What an enterotoxin-sized question asks of a nanobody: F no, please discard that stray line; the document starts here.

Reading a nanobody interface one edit at a time

The target is a nucleotidyltransferase domain-containing protein from Vibrio parahaemolyticus.

Target sequence: MEMEKLNLDHLPLQKALVESAYNAFVNEENVIAAVLLGSLSSGKGDRVSDADVVVFTKNNFHKNAEPCFAQSEANREIFYRLEGDHNEMAHFKKYIFNDLTSAEIHCLDLSEPFKLSKPFIILFDKDEFIN

Starting binder, a nanobody, with both chains numbered sequentially: QVQLQESGGGSVQAGGSLRLSCVASGSGYRLLAVDWYRQAPGKQRELVAGITSLGRILYGDFVKGRFTISRDNAKNTVYLQMDSLKPEDTAVYYCAALFRDADLIFRFYWGHGTQVTVSS

Every structure and every effect described here is computed by a model, and none has been measured in an experiment.

Start with R56 in the binder's CDR2. A colleague thinks the R56Y variant binds the target more poorly than the incumbent, which for now is the starting design. Is that so?

Result: Yes, the colleague's view matches the prediction, and the modelled loss is large. In the incumbent, the R56 side chain hydrogen-bonds to the backbone of the target's E29 and forms a salt bridge with the target's D127. For Y56 the model settles on no reliable placement, so its new contacts can't be read. A likely reason is charge: tyrosine is neutral and cannot replace the salt bridge. The starting design remains the incumbent.

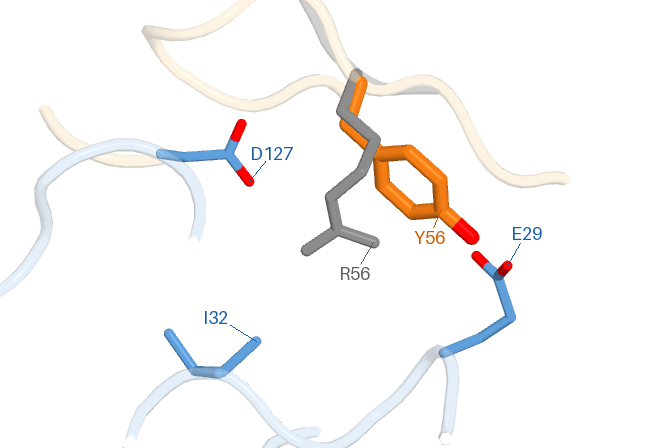
R56Y near target residues E29, I32 and D127, with the old side chain gray, the new one orange and the target blue. Dashes in these pictures mark polar contacts in a single prediction; the text follows the consensus of the predictions, so the two can differ.

Now move to CDR3, where F106 sits. Is F106W likely to strengthen binding?

Result: No, it is predicted to weaken it by a wide margin. F106 lies against the target's L110, F129 and I130, and its backbone hydrogen-bonds with the backbone of F114. W106 has no dependable modelled position, so we can't say which of these contacts survive. Tryptophan is also aromatic but larger, and the extra bulk may be hard to fit. The incumbent is unchanged.

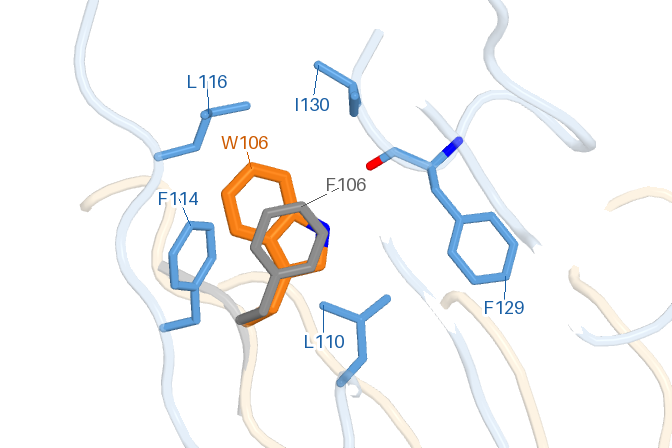
F106W near target residues L110, F114, L116, F129 and I130.

Stay at the same position and try a smaller, more polar ring. Does F106H improve complementarity at the interface with the target?

Result: No, binding is predicted to worsen, plainly. The contacts at stake are the same: L110, F129 and I130 around the ring, and the backbone pairing with F114. Again the model gives no trustworthy pose for the new residue. Histidine is more polar than phenylalanine, which probably suits these largely hydrophobic neighbours less well. The incumbent keeps F106.

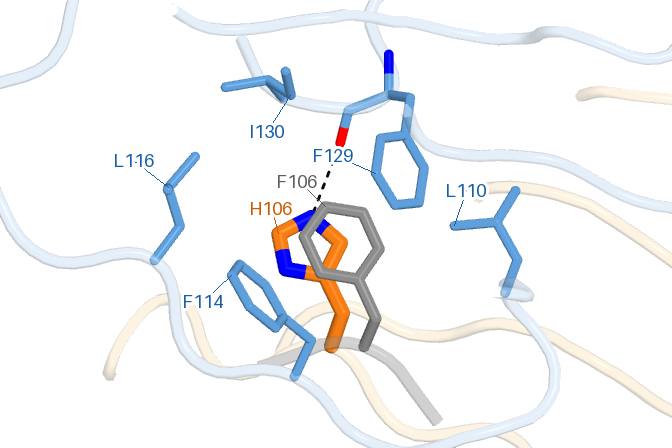
F106H near target residues L110, F114, L116, F129 and I130.

Next door is I105, also in CDR3. Had the binder carried I105V, would it be expected to hold the target more firmly?

Result: Yes, more firmly, by a plain predicted margin. I105 rests against the target's K115, and V105 does the same with a slightly smaller hydrophobic side chain. Elsewhere, R56 loses its hydrogen bond to the backbone of E29. Nothing in these contacts accounts for the gain, so it is best taken as an unexplained prediction. The incumbent now carries V105.

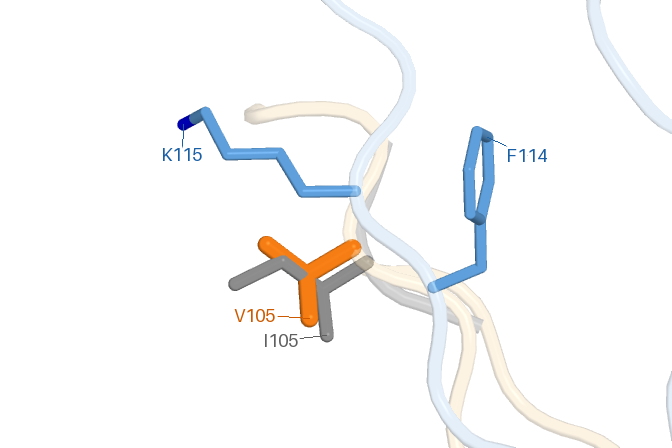
I105V near target residues F114 and K115.

What about L104, one residue earlier in CDR3? If it isn't too much trouble, say whether L104R is likely to hurt the interaction with the target.

Result: Yes, it is predicted to hurt it badly. L104 pairs backbone to backbone with the target's L116, while its side chain sits against L116 and F120. R104 receives no confident placement, so the fate of those contacts is unknown. The probable trouble is a positive charge where the neighbours are hydrophobic. The incumbent keeps L104.

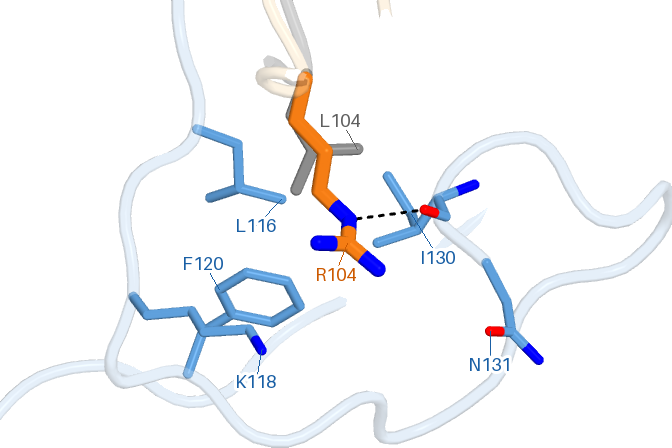
L104R near target residues L116, K118, F120, I130 and N131.

Back to CDR2, where L58 touches the target's E29. Does the binder bind the target better with L58E?

Result: No, much worse, according to the prediction. The incumbent has a hydrophobic leucine against E29, and the model cannot place E58 reliably. One plausible reason is repulsion, since the edit sets a negative charge near a target residue that is itself negative. The incumbent goes on with L58.

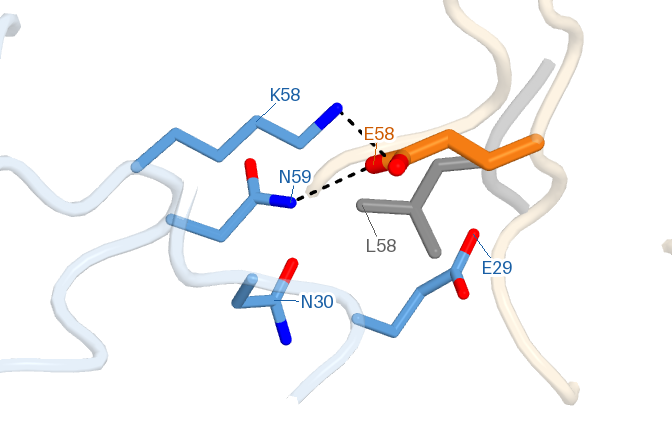
L58E near target residues E29, N30, K58 and N59.

S53 is in CDR2 too, close to an acidic patch of the target. Is it true, as a colleague suspects, that the S53R variant binds more poorly than the incumbent?

Result: No, it is predicted to bind more strongly, by a plain margin. S53 makes only a marginal contact with the target's D127, and R53 makes similarly slight contacts with D127 and E128. The salt bridge between the binder's R30 and E128 disappears. A positive charge close to two acids is a reasonable explanation for the gain, though the direct contacts are thin. The incumbent now carries R53 as well as V105.

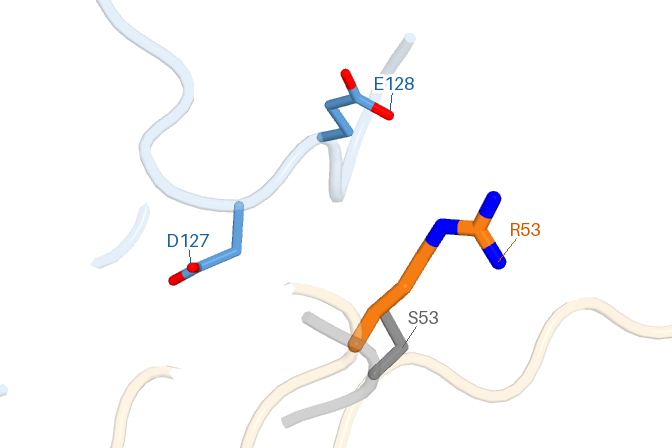
S53R near target residues D127 and E128.

At the far end of CDR3, F108 lies against the target's S111. Is F108Q likely to strengthen binding?

Result: Yes, and the predicted gain is large. Q108 still lies against S111, and glutamine, being polar, may suit a serine better than phenylalanine does. Other contacts change too: R53 now rests against D127 and E128, and the binder's R107 reaches the target's P113. How much each change contributes can't be separated. The incumbent takes on Q108.

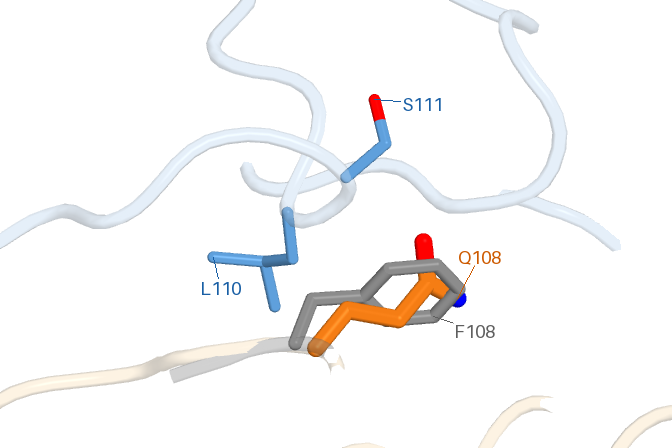
F108Q near target residues L110 and S111.

Return to F106 and take the side chain away altogether. Does F106G improve complementarity with the target?

Result: No, binding is predicted to worsen sharply. In the current incumbent F106 touches L110 and F129 and pairs through its backbone with F114. G106 keeps the backbone pairing but loses both side-chain contacts, and R53 loses its contact with D127. The likely lesson is that the backbone bond alone isn't enough, and the aromatic side chain matters. F106 stays in the incumbent.

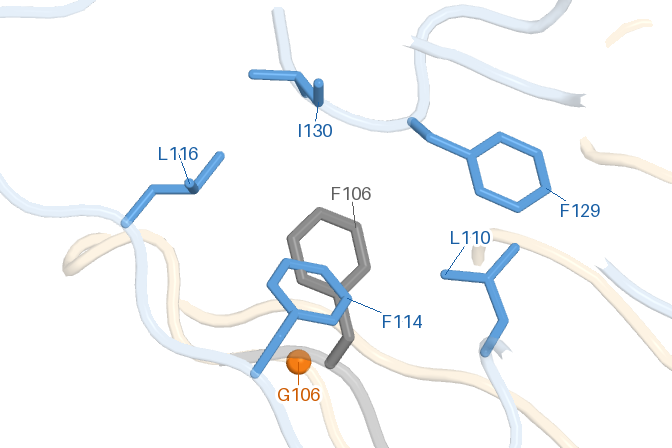
F106G near target residues L110, F114, L116, F129 and I130.

L104 comes up again, this time with a lysine. Had the binder carried L104K, would it be expected to hold on more firmly?

Result: No, far less firmly, by the prediction. K104 keeps its backbone pairing and its contact with L116, and its side chain gains a hydrogen bond to the backbone of I130. It loses F120, however. F106 gains contact with I130, while R30 loses its hydrogen bond to the backbone of E128 and R53 lets go of both D127 and E128. As with arginine, a charge among hydrophobic neighbours is the probable cost. The incumbent stands.

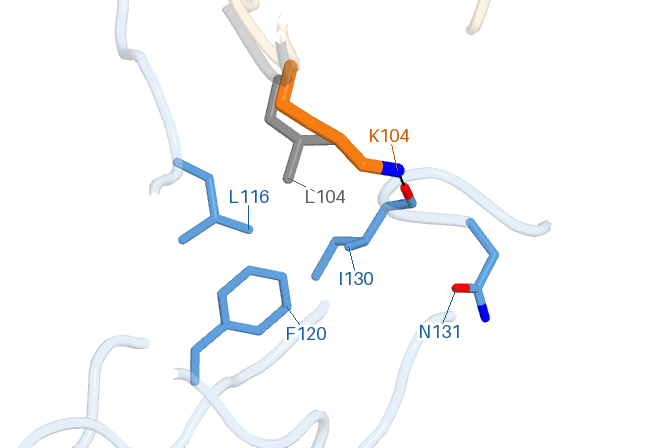
L104K near target residues L116, F120, I130 and N131.

D35, in CDR1, forms a salt bridge with the target's K58. Is D35G likely to hurt the interaction?

Result: Yes, the predicted harm is large. The model offers no reliable pose for G35, so its surroundings can't be described. Still, glycine has no charged side chain with which to pair with K58, and that is the likeliest reason for the loss. D35 remains in the incumbent.

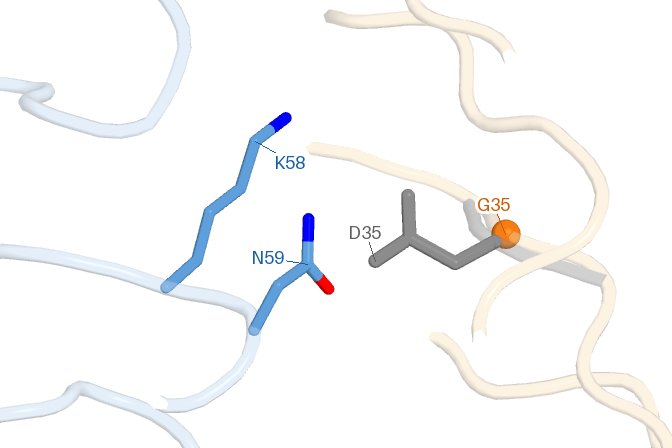
D35G near target residues K58 and N59.

R30, also in CDR1, hydrogen-bonds through its side chain to the backbone of the target's E128 and N131. Does the binder bind better with R30H?

Result: No, about the same, as far as the model can tell. H30 makes no lasting contact with the target, and R53 also loses D127. Since the prediction hardly moves, the hydrogen bonds from R30 probably add little overall. With no gain to carry forward, the incumbent keeps R30.

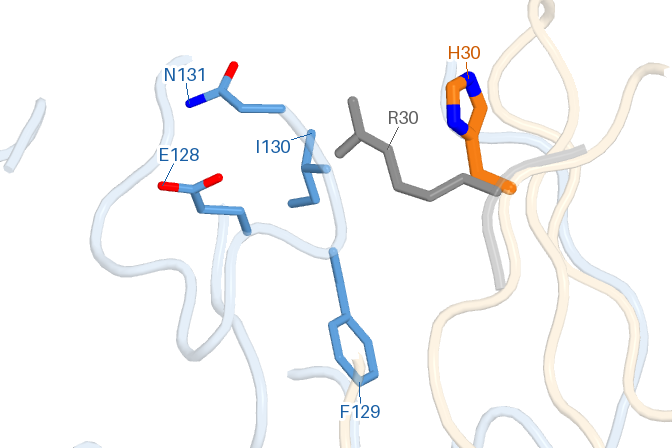
R30H near target residues E128, F129, I130 and N131.

L32, again in CDR1, sits against the target's F129. Is a colleague right to think the L32S variant binds more poorly than the incumbent?

Result: Yes, much more poorly, in the model's estimate. S32 still touches F129, but it is smaller and polar, probably a weaker partner for an aromatic ring. The surroundings shift as well. D35 gains a packing contact with K58, Y37 one with N59 and R100 one with I130, while L47 loses N59, T52 loses F129 and R53 loses D127. The incumbent holds on to L32.

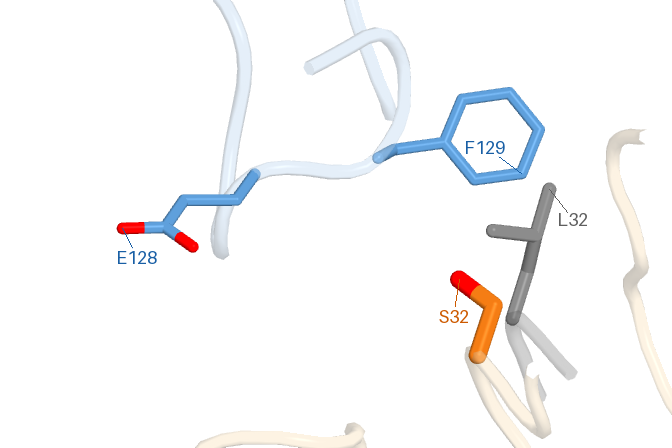
L32S near target residues E128 and F129.

A33, its neighbour, touches the target's K58. Is A33E likely to strengthen binding by offering that lysine a negative charge?

Result: No, it is predicted to weaken it greatly. E33 does form a salt bridge with K58 and keeps its contact there, but R53 loses both D127 and E128. K58 already has an acidic partner in D35, so a second may be of little use. That doesn't explain so large a loss, and the contacts leave it open. A33 stays.

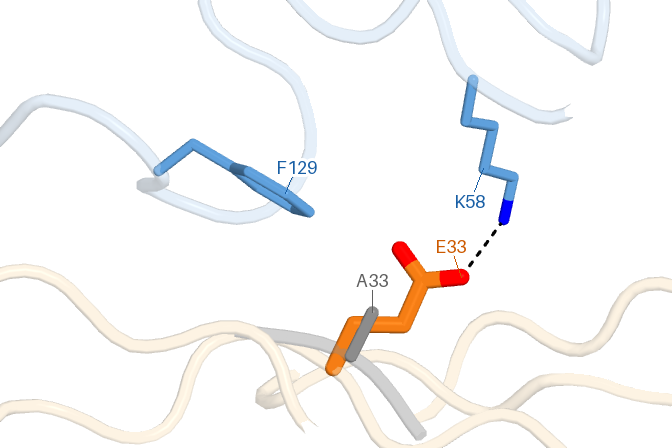
A33E near target residues K58 and F129.

Take R30 once more, now with a small, uncharged replacement. Does R30T improve complementarity with the target?

Result: No, predicted binding is essentially unchanged. T30 makes no steady contact with the target, so the hydrogen bonds to the backbone of E128 and N131 go. In their place R53 hydrogen-bonds to the backbone of E128, and F106 gains contact with I130. These gains may offset the loss. The incumbent still carries R30.

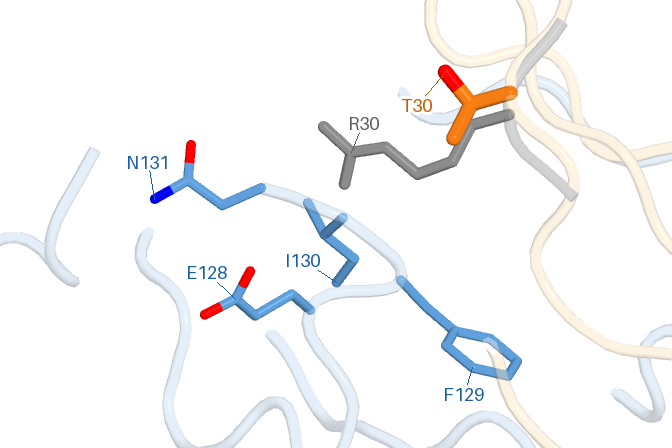
R30T near target residues E128, F129, I130 and N131.

At D35, suppose the charge is kept and the side chain lengthened. Had the binder carried D35E, would it be expected to grip more firmly?

Result: No, much less firmly, the model predicts. E35 keeps the salt bridge with K58 and even adds a packing contact, yet R53 loses D127 and E128. Charge alone, then, doesn't seem to be enough here; the longer side chain may fit less well. The incumbent keeps D35.

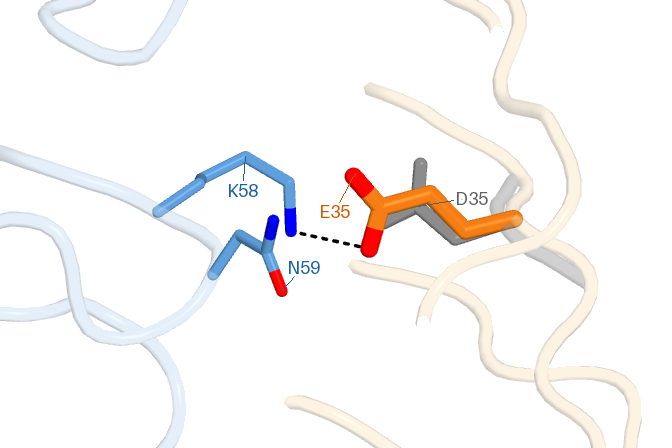
D35E near target residues K58 and N59.

F106W deserves a second look, because the incumbent around it has changed since that edit was first tried. Is it likely to hurt the interaction now?

Result: Yes, it is predicted to hurt it, plainly. This time W106 has a readable pose, and it touches more of the target: L110, F114, L116, F129 and I130. It keeps the backbone pairing with F114 and adds a side-chain hydrogen bond to the backbone of F129. R53, meanwhile, loses D127 and E128. More contacts do not bring a better prediction, and tryptophan's larger size may be what disturbs the fit. F106 stays.

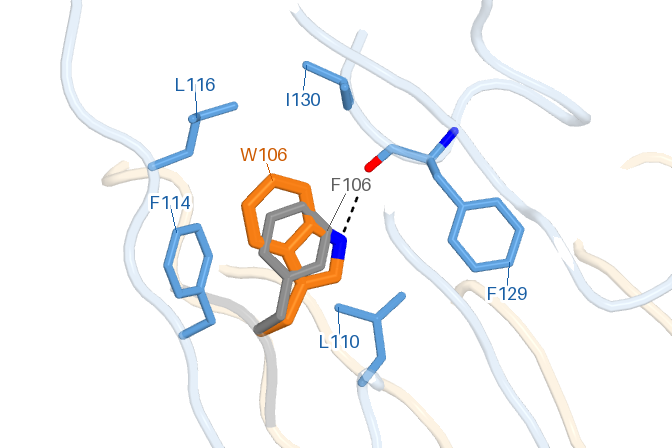
F106W, on the later incumbent, near target residues L110, F114, L116, F129 and I130.

The best design overall is therefore the starting nanobody with I105V, S53R and F108Q, and it is predicted to bind far better than the start.

Final binder: QVQLQESGGGSVQAGGSLRLSCVASGSGYRLLAVDWYRQAPGKQRELVAGITRLGRILYGDFVKGRFTISRDNAKNTVYLQMDSLKPEDTAVYYCAALFRDADLVFRQYWGHGTQVTVSS

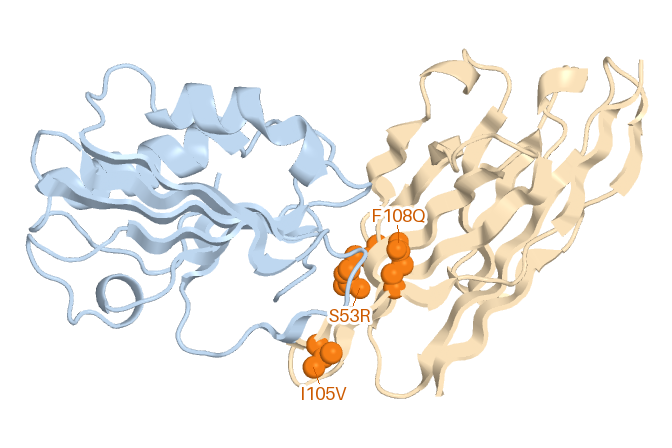
The whole final complex, with the target pale blue, the binder pale orange and the side chains that differ from the start shown as orange spheres.

So what does this target want from a binder, as far as the predictions go? At its hydrophobic surface, they favor phenylalanine at 106, against L110 and F129, over tryptophan, histidine or glycine. They favor leucine at 104, beside L116 and F120, over either positively charged replacement, and leucine at 32, against F129, over serine. At 105, valine is preferred to isoleucine, for reasons the contacts don't show.

Charge matters at particular places. The predictions favor aspartate at 35 to pair with K58; neither losing the charge nor lengthening the side chain is tolerated, and adding another acid at 33 is disfavored. Near D127 and E128 they favor arginine at 53, and arginine at 56 over tyrosine. Position 30 looks permissive, since histidine and threonine do about as well as arginine. At 58, leucine is preferred to glutamate beside E29, and at 108, glutamine to phenylalanine beside S111.

What to avoid, then, is a charge among the hydrophobic contacts, an acid facing E29, and the assumption that a new bond or a larger contact must help. Several disfavored edits gain contacts where they sit while R53 loses its own, a pattern worth checking but not proof of cause.